# Design review: a minibinder against a UspA domain-containing protein

The target is a UspA domain-containing protein from Natrialbaceae, possibly a single domain of it, and the binder is a helical miniprotein of 65 residues.

Target sequence: MVIIAAVDQTEPNDDVVREGRRLADAFGAPLHVVHALDRSTFIELERGQVEDEGETVPLEEVRGMGQTIASEALERIGVEGTPVGLVGEPAEEIIDYADRNDASHIVLGGRSRSPVGKALFGSVTQSVLLNTSRPVVSVHNEEA

Starting binder: SEIEREFAELEEEIARLLQDEELRREMEELLEAYRRFSRDPRRVLRFGRRLLRYFVRKARRRARQ

Modelled complex:
């Protein structure tokens, strides 16, 4: 049984990681911080018109990039946890990881300060909320 | 060095071509993650140039919405 905290690429998710650690402590469970990279991004990179010298980015390297993002989120806060990189459709990968690890909770960030309100961070969080049977905690990173 | 100059040129291109702050941060985060993961600066440069092209196209698709 684990607590999962899913972190974003573009904004610090300090409050997501902090809440994840708090829940992990309360339940006596390990904290897994995950970052899911969208596989379609790397498919487009492989199809670049100027790929004359490059190799494709192997799937293991993409997972390593995601793990690095998760690891840096833990380091910024200074808390213990397991960093995990996932690759695929982000919401699906997060839900599948939670199911495989029997997660008690999934902690996600909510960004409420976009120019158009809540449109910028609705898709992955909304999809996880709608498609998981596990408790979800949505955390806003109000003012850093 | 030649590698340092090429990275400086890439940084200038990012600033000039990718004006969307959110997309720029996303690109720079991915590039930094790759740099820490890979240990080969030539691979990092190549990856960075490919990322820039992708994010510029993504920014243009966003603007058309």
């Amino acid at each position: 049984m684990v607590i999962i905290a899913a972190v974003d690429q573009t904004e610090p998710n300090d409050d997501v990681v902090r809440e994840g650690r708090r829940l992990a402590d309360a339940f006596g469970a390990p904290l897994h911080v995950v970052h899911a990279l969208d596989r379609s991004t790397f498919i487009e990179l492989e199809r670049g018109q100027v790929e004359d010298e490059g190799e494709t980015v192997p799937l293991e390297e993409v997972r390593g990039m995601g793990q690095t993002i998760a690891s840096e989120a833990l380091e910024r806060i200074g808390v213990e946890g397991t960093p995990v990189g996932l690759v695929g459709e982000p919401a699906e990968e997060i839900i599948d990881y939670a199911d495989r690890n029997d997660a008690s909770h999934i902690v996600l960030g909510g960004r409420s300060r976009s120019p158009v309100g809540k449109a910028l961070f609705g898709s992955v969080t909304q999809s996880v909320l709608l498609n998981t049977s596990r408790p979800v905690v949505s955390v806003h990173n109000e003012e850093a | 060095s030649e590698i340092e100059r090429e990275f400086a040129e890439l940084e200038e291109e990012i600033a000039r071509l990718l004006q969307d702050e959110e997309l720029r941060r996303e690109m720079e985060e991915l590039l930094e993650a790759y740099r820490r993961f890979s240990r080969d600066p030539r691979r990092v440069l190549r990856f960075g140039r490919r990322l820039l092209r992708y994010f510029v196209r993504k920014a243009r698709r966003r603007a058309r919405q």

The target site includes helical residues T41, E44, L45, E61, G64, M65, T68, I69 and E72, and strand residue L37. Loops contribute Q9, T10, Q49, D52, E55 to P58 and R111. The surface mixes hydrophobic side chains with many acidic ones.

All structures, and all judgments of whether a mutation strengthens, weakens or maintains binding, are computed rather than measured. The starting design, which the model cannot place reliably on the target, is the first lead.

## L51E

Of the current lead and the L51E variant, the better predicted binder is the lead. The mutation puts a carboxylate in place of a leucine on binder helix 3. That may suit an acidic site poorly, but neither design docks reliably enough to confirm it.

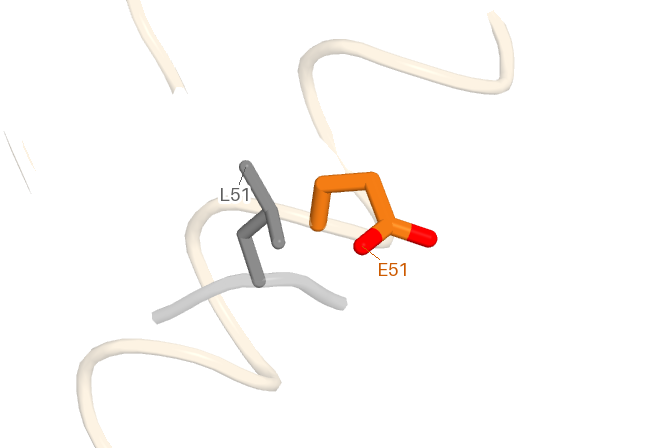
L51E, with the previous binder superposed on the new pose and no target residue near enough to draw; close-ups show old side chains in gray, new ones in orange and target residues in blue. In every panel, a dashed line is a polar contact in that particular model; the text goes by what most predictions agree on, which may be fewer bonds.

## E29G+R53N

For this binder, E29G+R53N is predicted to be roughly binding-neutral. G29, on helix 2, only grazes target Q9, and N53, on helix 3, finds no consistent partner. The lead stays.

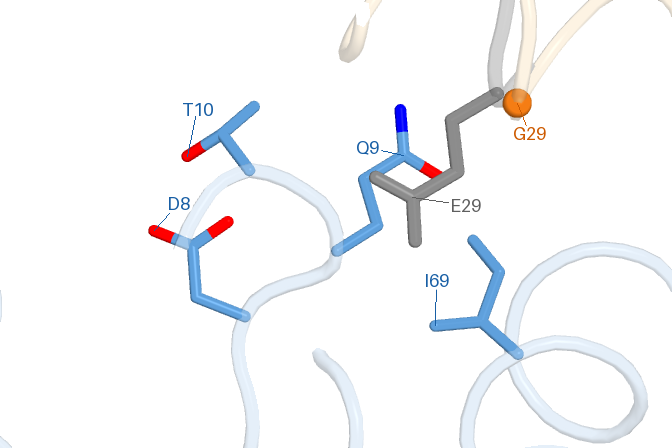
E29G beside target D8, Q9, T10 and I69.

## Y34F+L51V

Given Y34F+L51V, the model expects essentially unaltered binding. Position 34 on helix 2 loses a hydroxyl and position 51 shrinks, but the placement remains uncertain and the pair is not kept.

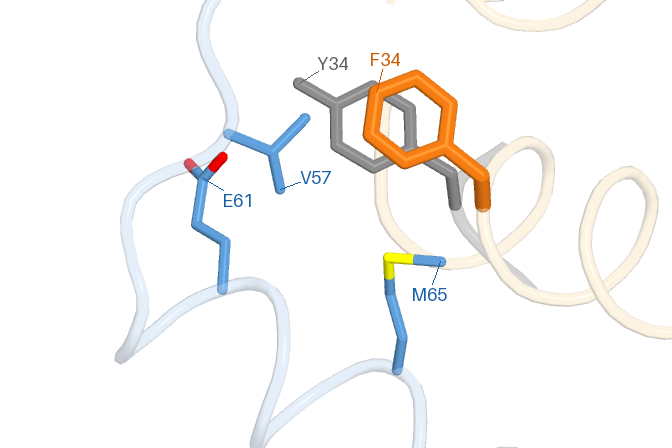
Y34F with target V57, E61 and M65.

## L30R+Y34S

Introducing L30R+Y34S lowers predicted affinity. Both mutations trade hydrophobic surface on helix 2 for polar groups, a plausible cost, although there are no dependable contacts to test that reading.

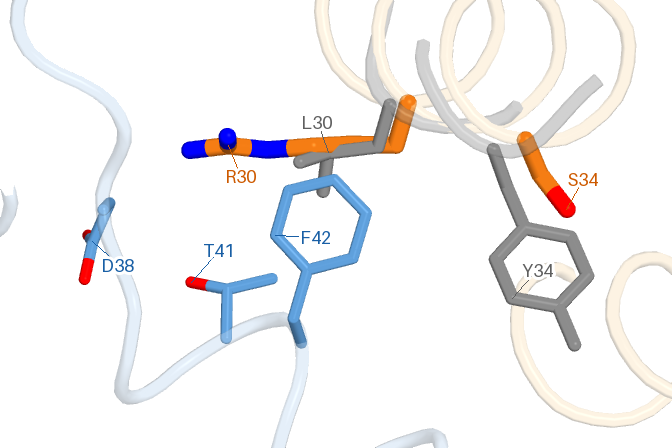
L30R+Y34S near target D38, T41 and F42, with the previous binder superposed on the new pose.

## Y34I+R50W

If Y34I+R50W goes ahead, the current lead is expected to remain the better binder. The variant gives up an aromatic ring on helix 2 and a positive charge on helix 3. Its docking is unresolved, so the cause is too.

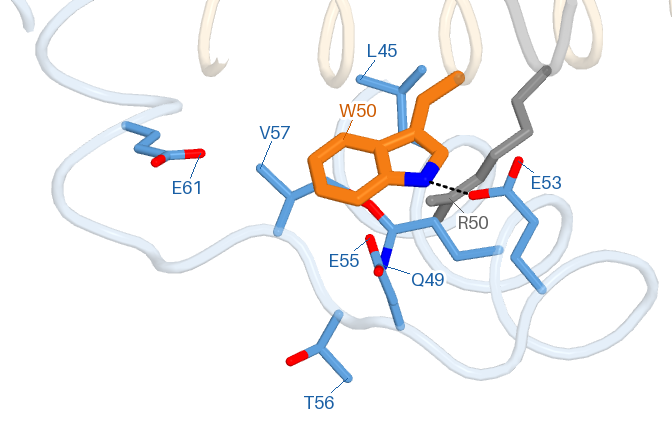
R50W among target L45, Q49, E53 and E55.

## R53Q

With R53Q, the complex is predicted to form about as readily. Removing this helix 3 charge leaves the binder without a settled position, and the lead is unchanged.

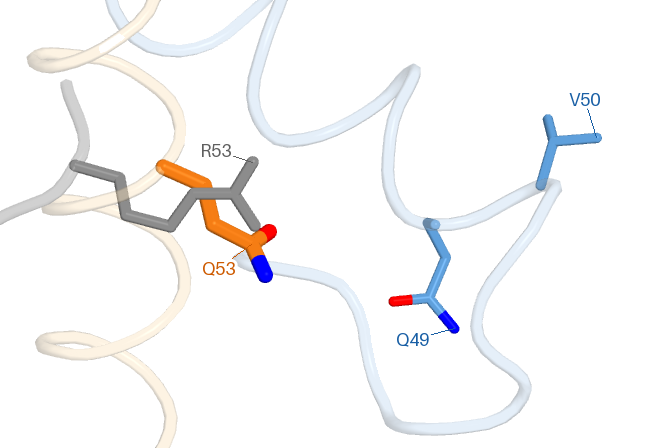
R53Q near target Q49 and V50.

## E29M+R57K

Between the current lead and E29M+R57K, the prediction favors neither. An acid on helix 2 becomes hydrophobic and one base on helix 3 replaces another, yet no defined interface emerges. The starting design remains the lead.

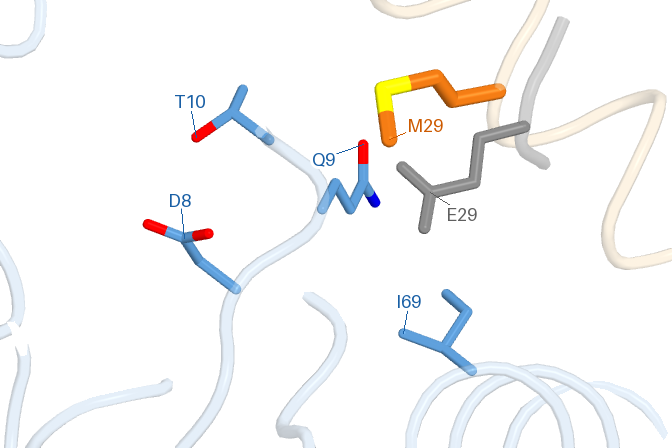
E29M beside target D8, Q9, T10 and I69.

## Y34W+F47L

For this binder, Y34W+F47L is predicted to help binding, and the variant becomes the current lead. A credible complex now appears. W34 lies against target V57 and M65 and hydrogen-bonds to E61, while L47 on helix 3 rests on target E55.

Tryptophan plausibly suits this spot because its broad ring can cover hydrophobic side chains while its NH donates to a neighboring carboxylate. This variant alone cannot divide the credit between the two mutations.

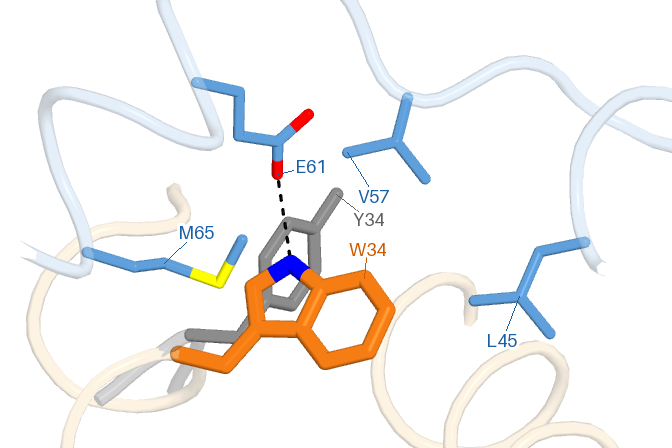
Y34W with target L45, V57, E61 and M65.

## W34Y

Given W34Y, the model expects greatly diminished binding. Restoring tyrosine removes the ring that bridged target V57, M65 and E61, and the defined pose disappears. L47 is still present, so F47L alone is insufficient. Tyrosine is also aromatic and can donate a hydrogen bond, which suggests that the size and geometry of the indole matter.

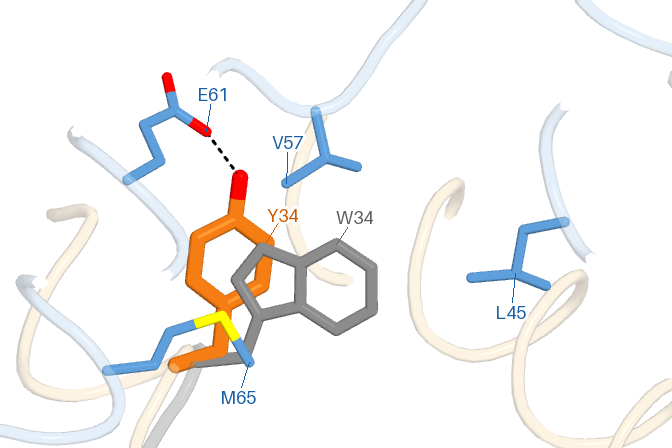
W34Y with target L45, V57, E61 and M65.

## L30M+W34Y

Introducing L30M+W34Y sharply lowers predicted affinity. In the lead, binder L30 sits against target L37 and F42, extending the hydrophobic contact around W34, but the variant has no reliable placement. W34Y already does comparable damage alone, so all that can be said of methionine is that it offers no rescue.

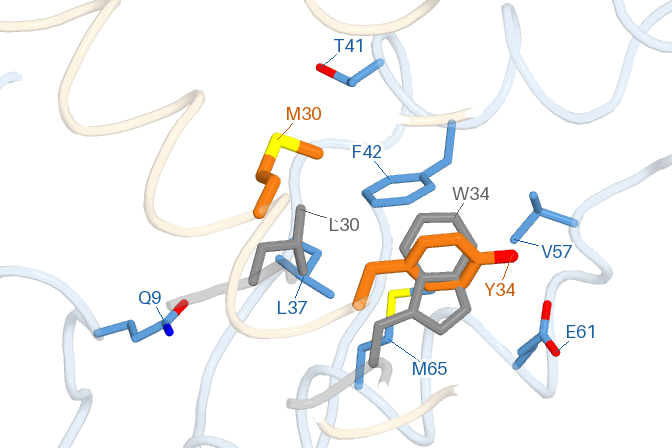
L30M+W34Y with target L37, F42, V57, E61 and M65.

## E26I

If E26I goes ahead, the current lead is predicted to be much the better binder. E26, on helix 2, lies along target Q9, and with isoleucine the model no longer settles on a complex. A branched hydrophobic residue may fit this polar loop less well than a long, flexible glutamate, though that modest contact hardly explains so large a loss.

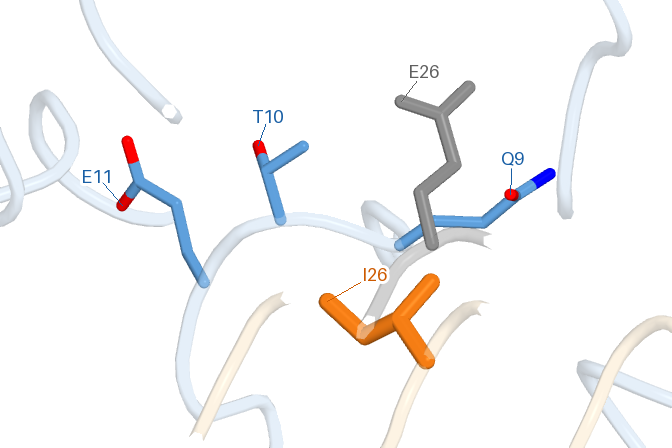
E26I beside target Q9, T10 and E11.

## E26S+R50N

With E26S+R50N, the complex is predicted to form far less readily. In the lead, E26 meets target Q9, while R50 leans on target L45 and hydrogen-bonds to its backbone. Both replacements are polar but shorter, and the docking becomes uncertain. Lost reach at either position could be responsible.

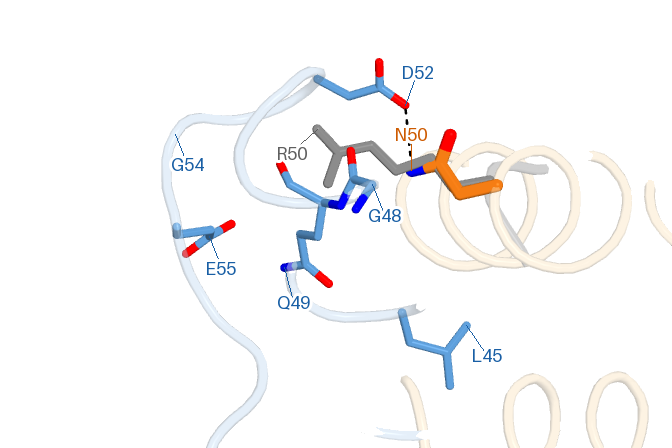
R50N with target L45, Q49, D52 and E55.

## E22K+R62H

Of the current lead and E22K+R62H, the better predicted binder is the lead. On helix 2, K22 exchanges the glutamate's contact with target T10 for a salt bridge to target E11. Position 62 on helix 3 has no lasting contact before or after, and binder L30 loses touch with target F42. A new ion pair evidently does not guarantee a predicted gain, perhaps because packing suffers elsewhere.

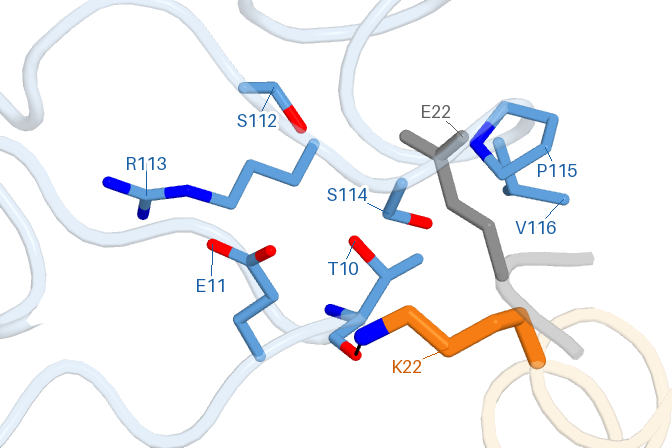
E22K near target T10, E11 and R113.

## E22R+R43W

For this binder, E22R+R43W is predicted to hinder binding severely, and no trustworthy pose remains. In the lead, E22 touches target T10, and R43 on helix 3 both hydrogen-bonds to the backbone of target T56 and forms a salt bridge with E61. Tryptophan cannot supply that charge pairing, making R43W the likelier cause, though it is not tested alone.

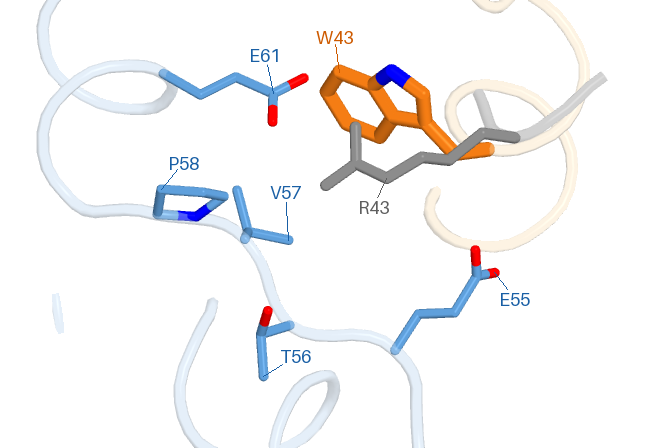
R43W with target E55, T56, V57, P58 and E61, the variant superposed on the earlier pose.

## R50F+L51Y

Given R50F+L51Y, the model expects much weaker binding. Both original residues contact target L45, and R50 also bonds to its backbone. Phenylalanine cannot make that bond, and two adjacent rings may crowd the target helix. The variant cannot be placed with confidence, so these remain inferences, and the Y34W+F47L design stays the lead.

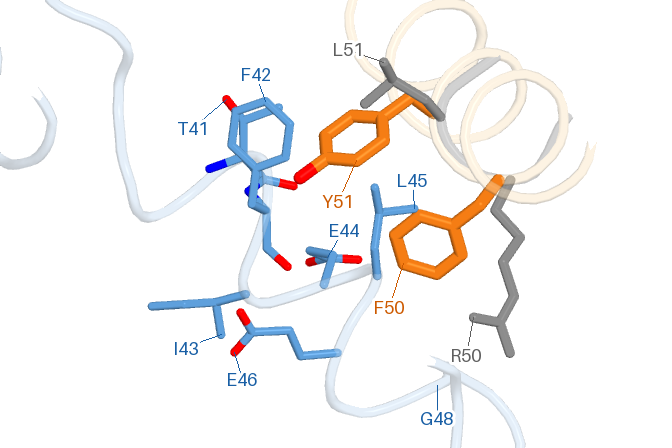
R50F+L51Y along target T41, F42, E44 and L45, the variant superposed on the earlier pose.

## F37V

Introducing F37V raises predicted affinity, and the mutation is carried forward. On helix 2, the phenylalanine lay against target E61 and G64, whereas valine meets G64 and M65. Binder A33 also gains contact with M65, and binder R36 shifts its packing from target E72 to T68.

Glycine leaves the target helix flat here, so a smaller side chain probably lets the two helices sit closer. The predicted gain comes despite binder E22 now approaching the like-charged target E11.

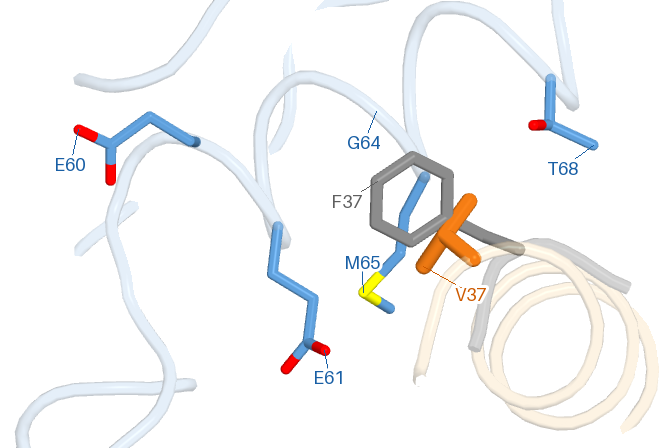
F37V against target E61, G64, M65 and T68.

## E29Q+R36K

If E29Q+R36K goes ahead, the current lead is predicted to be outperformed, so both mutations are kept. Q29 preserves the glutamate's contacts with target Q9 and I69 without putting a negative charge near target E72. K36 retains the salt bridge to E72 but drops the arginine's contact with T68. Nearby, packing on target E61 passes from W34 to V37.

Relief of repulsion is an attractive explanation, but neither mutation is isolated. Earlier variants that removed the charge at position 29 brought no predicted gain, although they carried other mutations and lacked W34.

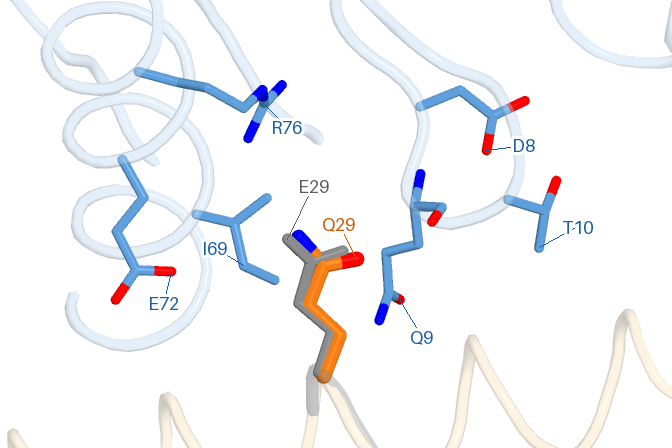
E29Q among target Q9, I69, E72 and R76.

## E22R+V37N

With E22R+V37N, the complex is predicted to form about as readily, and the lead stays. R22 keeps the contact with target T10 but comes near the like-charged target R111. N37 loses valine's contact with E61, still touches G64 and M65, and adds hydrogen bonds to T68 and the G64 backbone. Binder R43 trades its bond to target T56 for contact with P58.

Position 37 thus appears to accept a compact polar residue, unless the two mutations offset each other. The tolerance of R22 here also points toward R43W as the cause of the earlier loss.

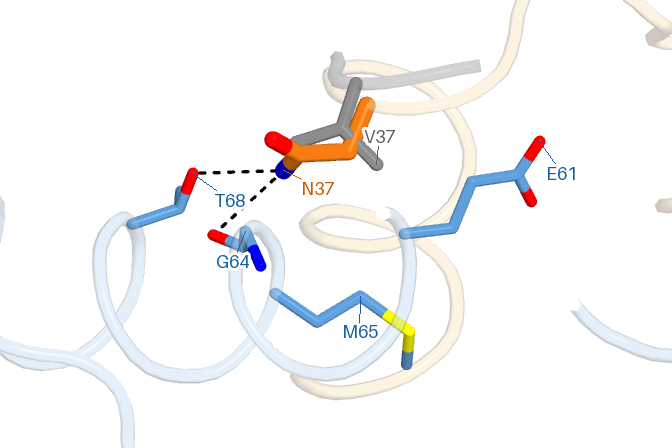
V37N against target E61, G64, M65 and T68.

## L47R

Between the current lead and L47R, the prediction again favors neither. Leucine rests on target E55, whereas arginine forms a salt bridge with D52 and hydrogen-bonds to the L45 backbone. R50 also bonds to that backbone, W34 regains packing on E61, and R43 exchanges its T56 bond for contact with P58. The new polar interactions may only repay the lost contacts and the cost of shedding water. L47 is retained.

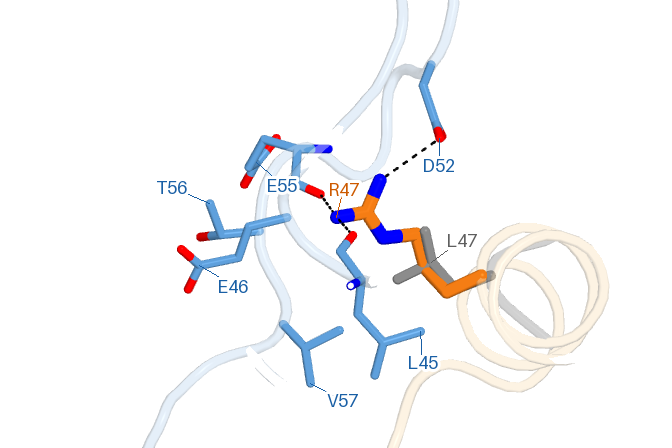
L47R with target L45, D52, E55 and T56.

## The resulting design

The best design overall carries E29Q+Y34W+R36K+F37V+F47L. It is predicted to bind far better than the start, through a confidently modelled interface.

Final binder: SEIEREFAELEEEIARLLQDEELRREMEQLLEAWRKVSRDPRRVLRLGRRLLRYFVRKARRRARQ

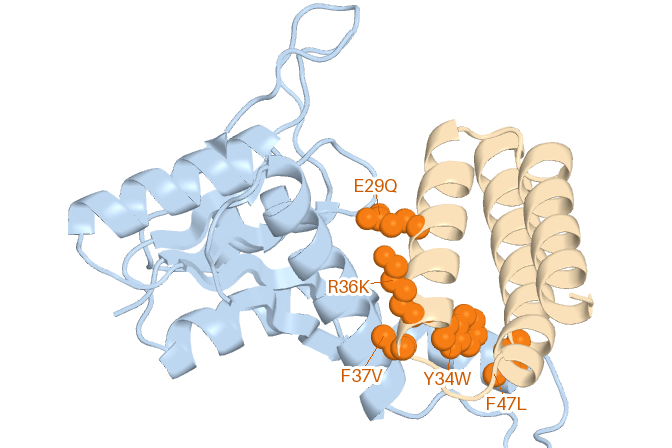
The final complex, with the target in pale blue, the binder in pale orange and side chains that differ from the start as orange spheres.

## What this target wants from a binder

The predictions favor a hydrophobic center on binder helix 2. W34 is the best-supported requirement, covering target V57 and M65 while bonding to E61, and tyrosine does not substitute. L30 and A33 extend that center onto target L37, M65 and T68. Position 37, facing target G64, does better with a compact side chain than with phenylalanine.

Around the center, the favored residues are mostly long and polar. E26 lies along target Q9 and bonds to it through the backbone, neutral Q29 spans Q9 and I69, and K36 pairs with E72. On helix 3, R43 pairs with target E61 and R46 with E55, while R50 pairs with D52 and contacts L45 and Q49. Y54 rests on target T41 and E44, and position 47 accepts leucine or arginine.

The predictions argue against isoleucine at position 26 and, from paired mutations only, against giving up R43 or R50. Acids near target E72 are probably best avoided, and binder E32 is a remaining, untested example. Extra salt bridges alone are a poor guide, since neither variant that adds one at position 22 or 47 improves predicted binding.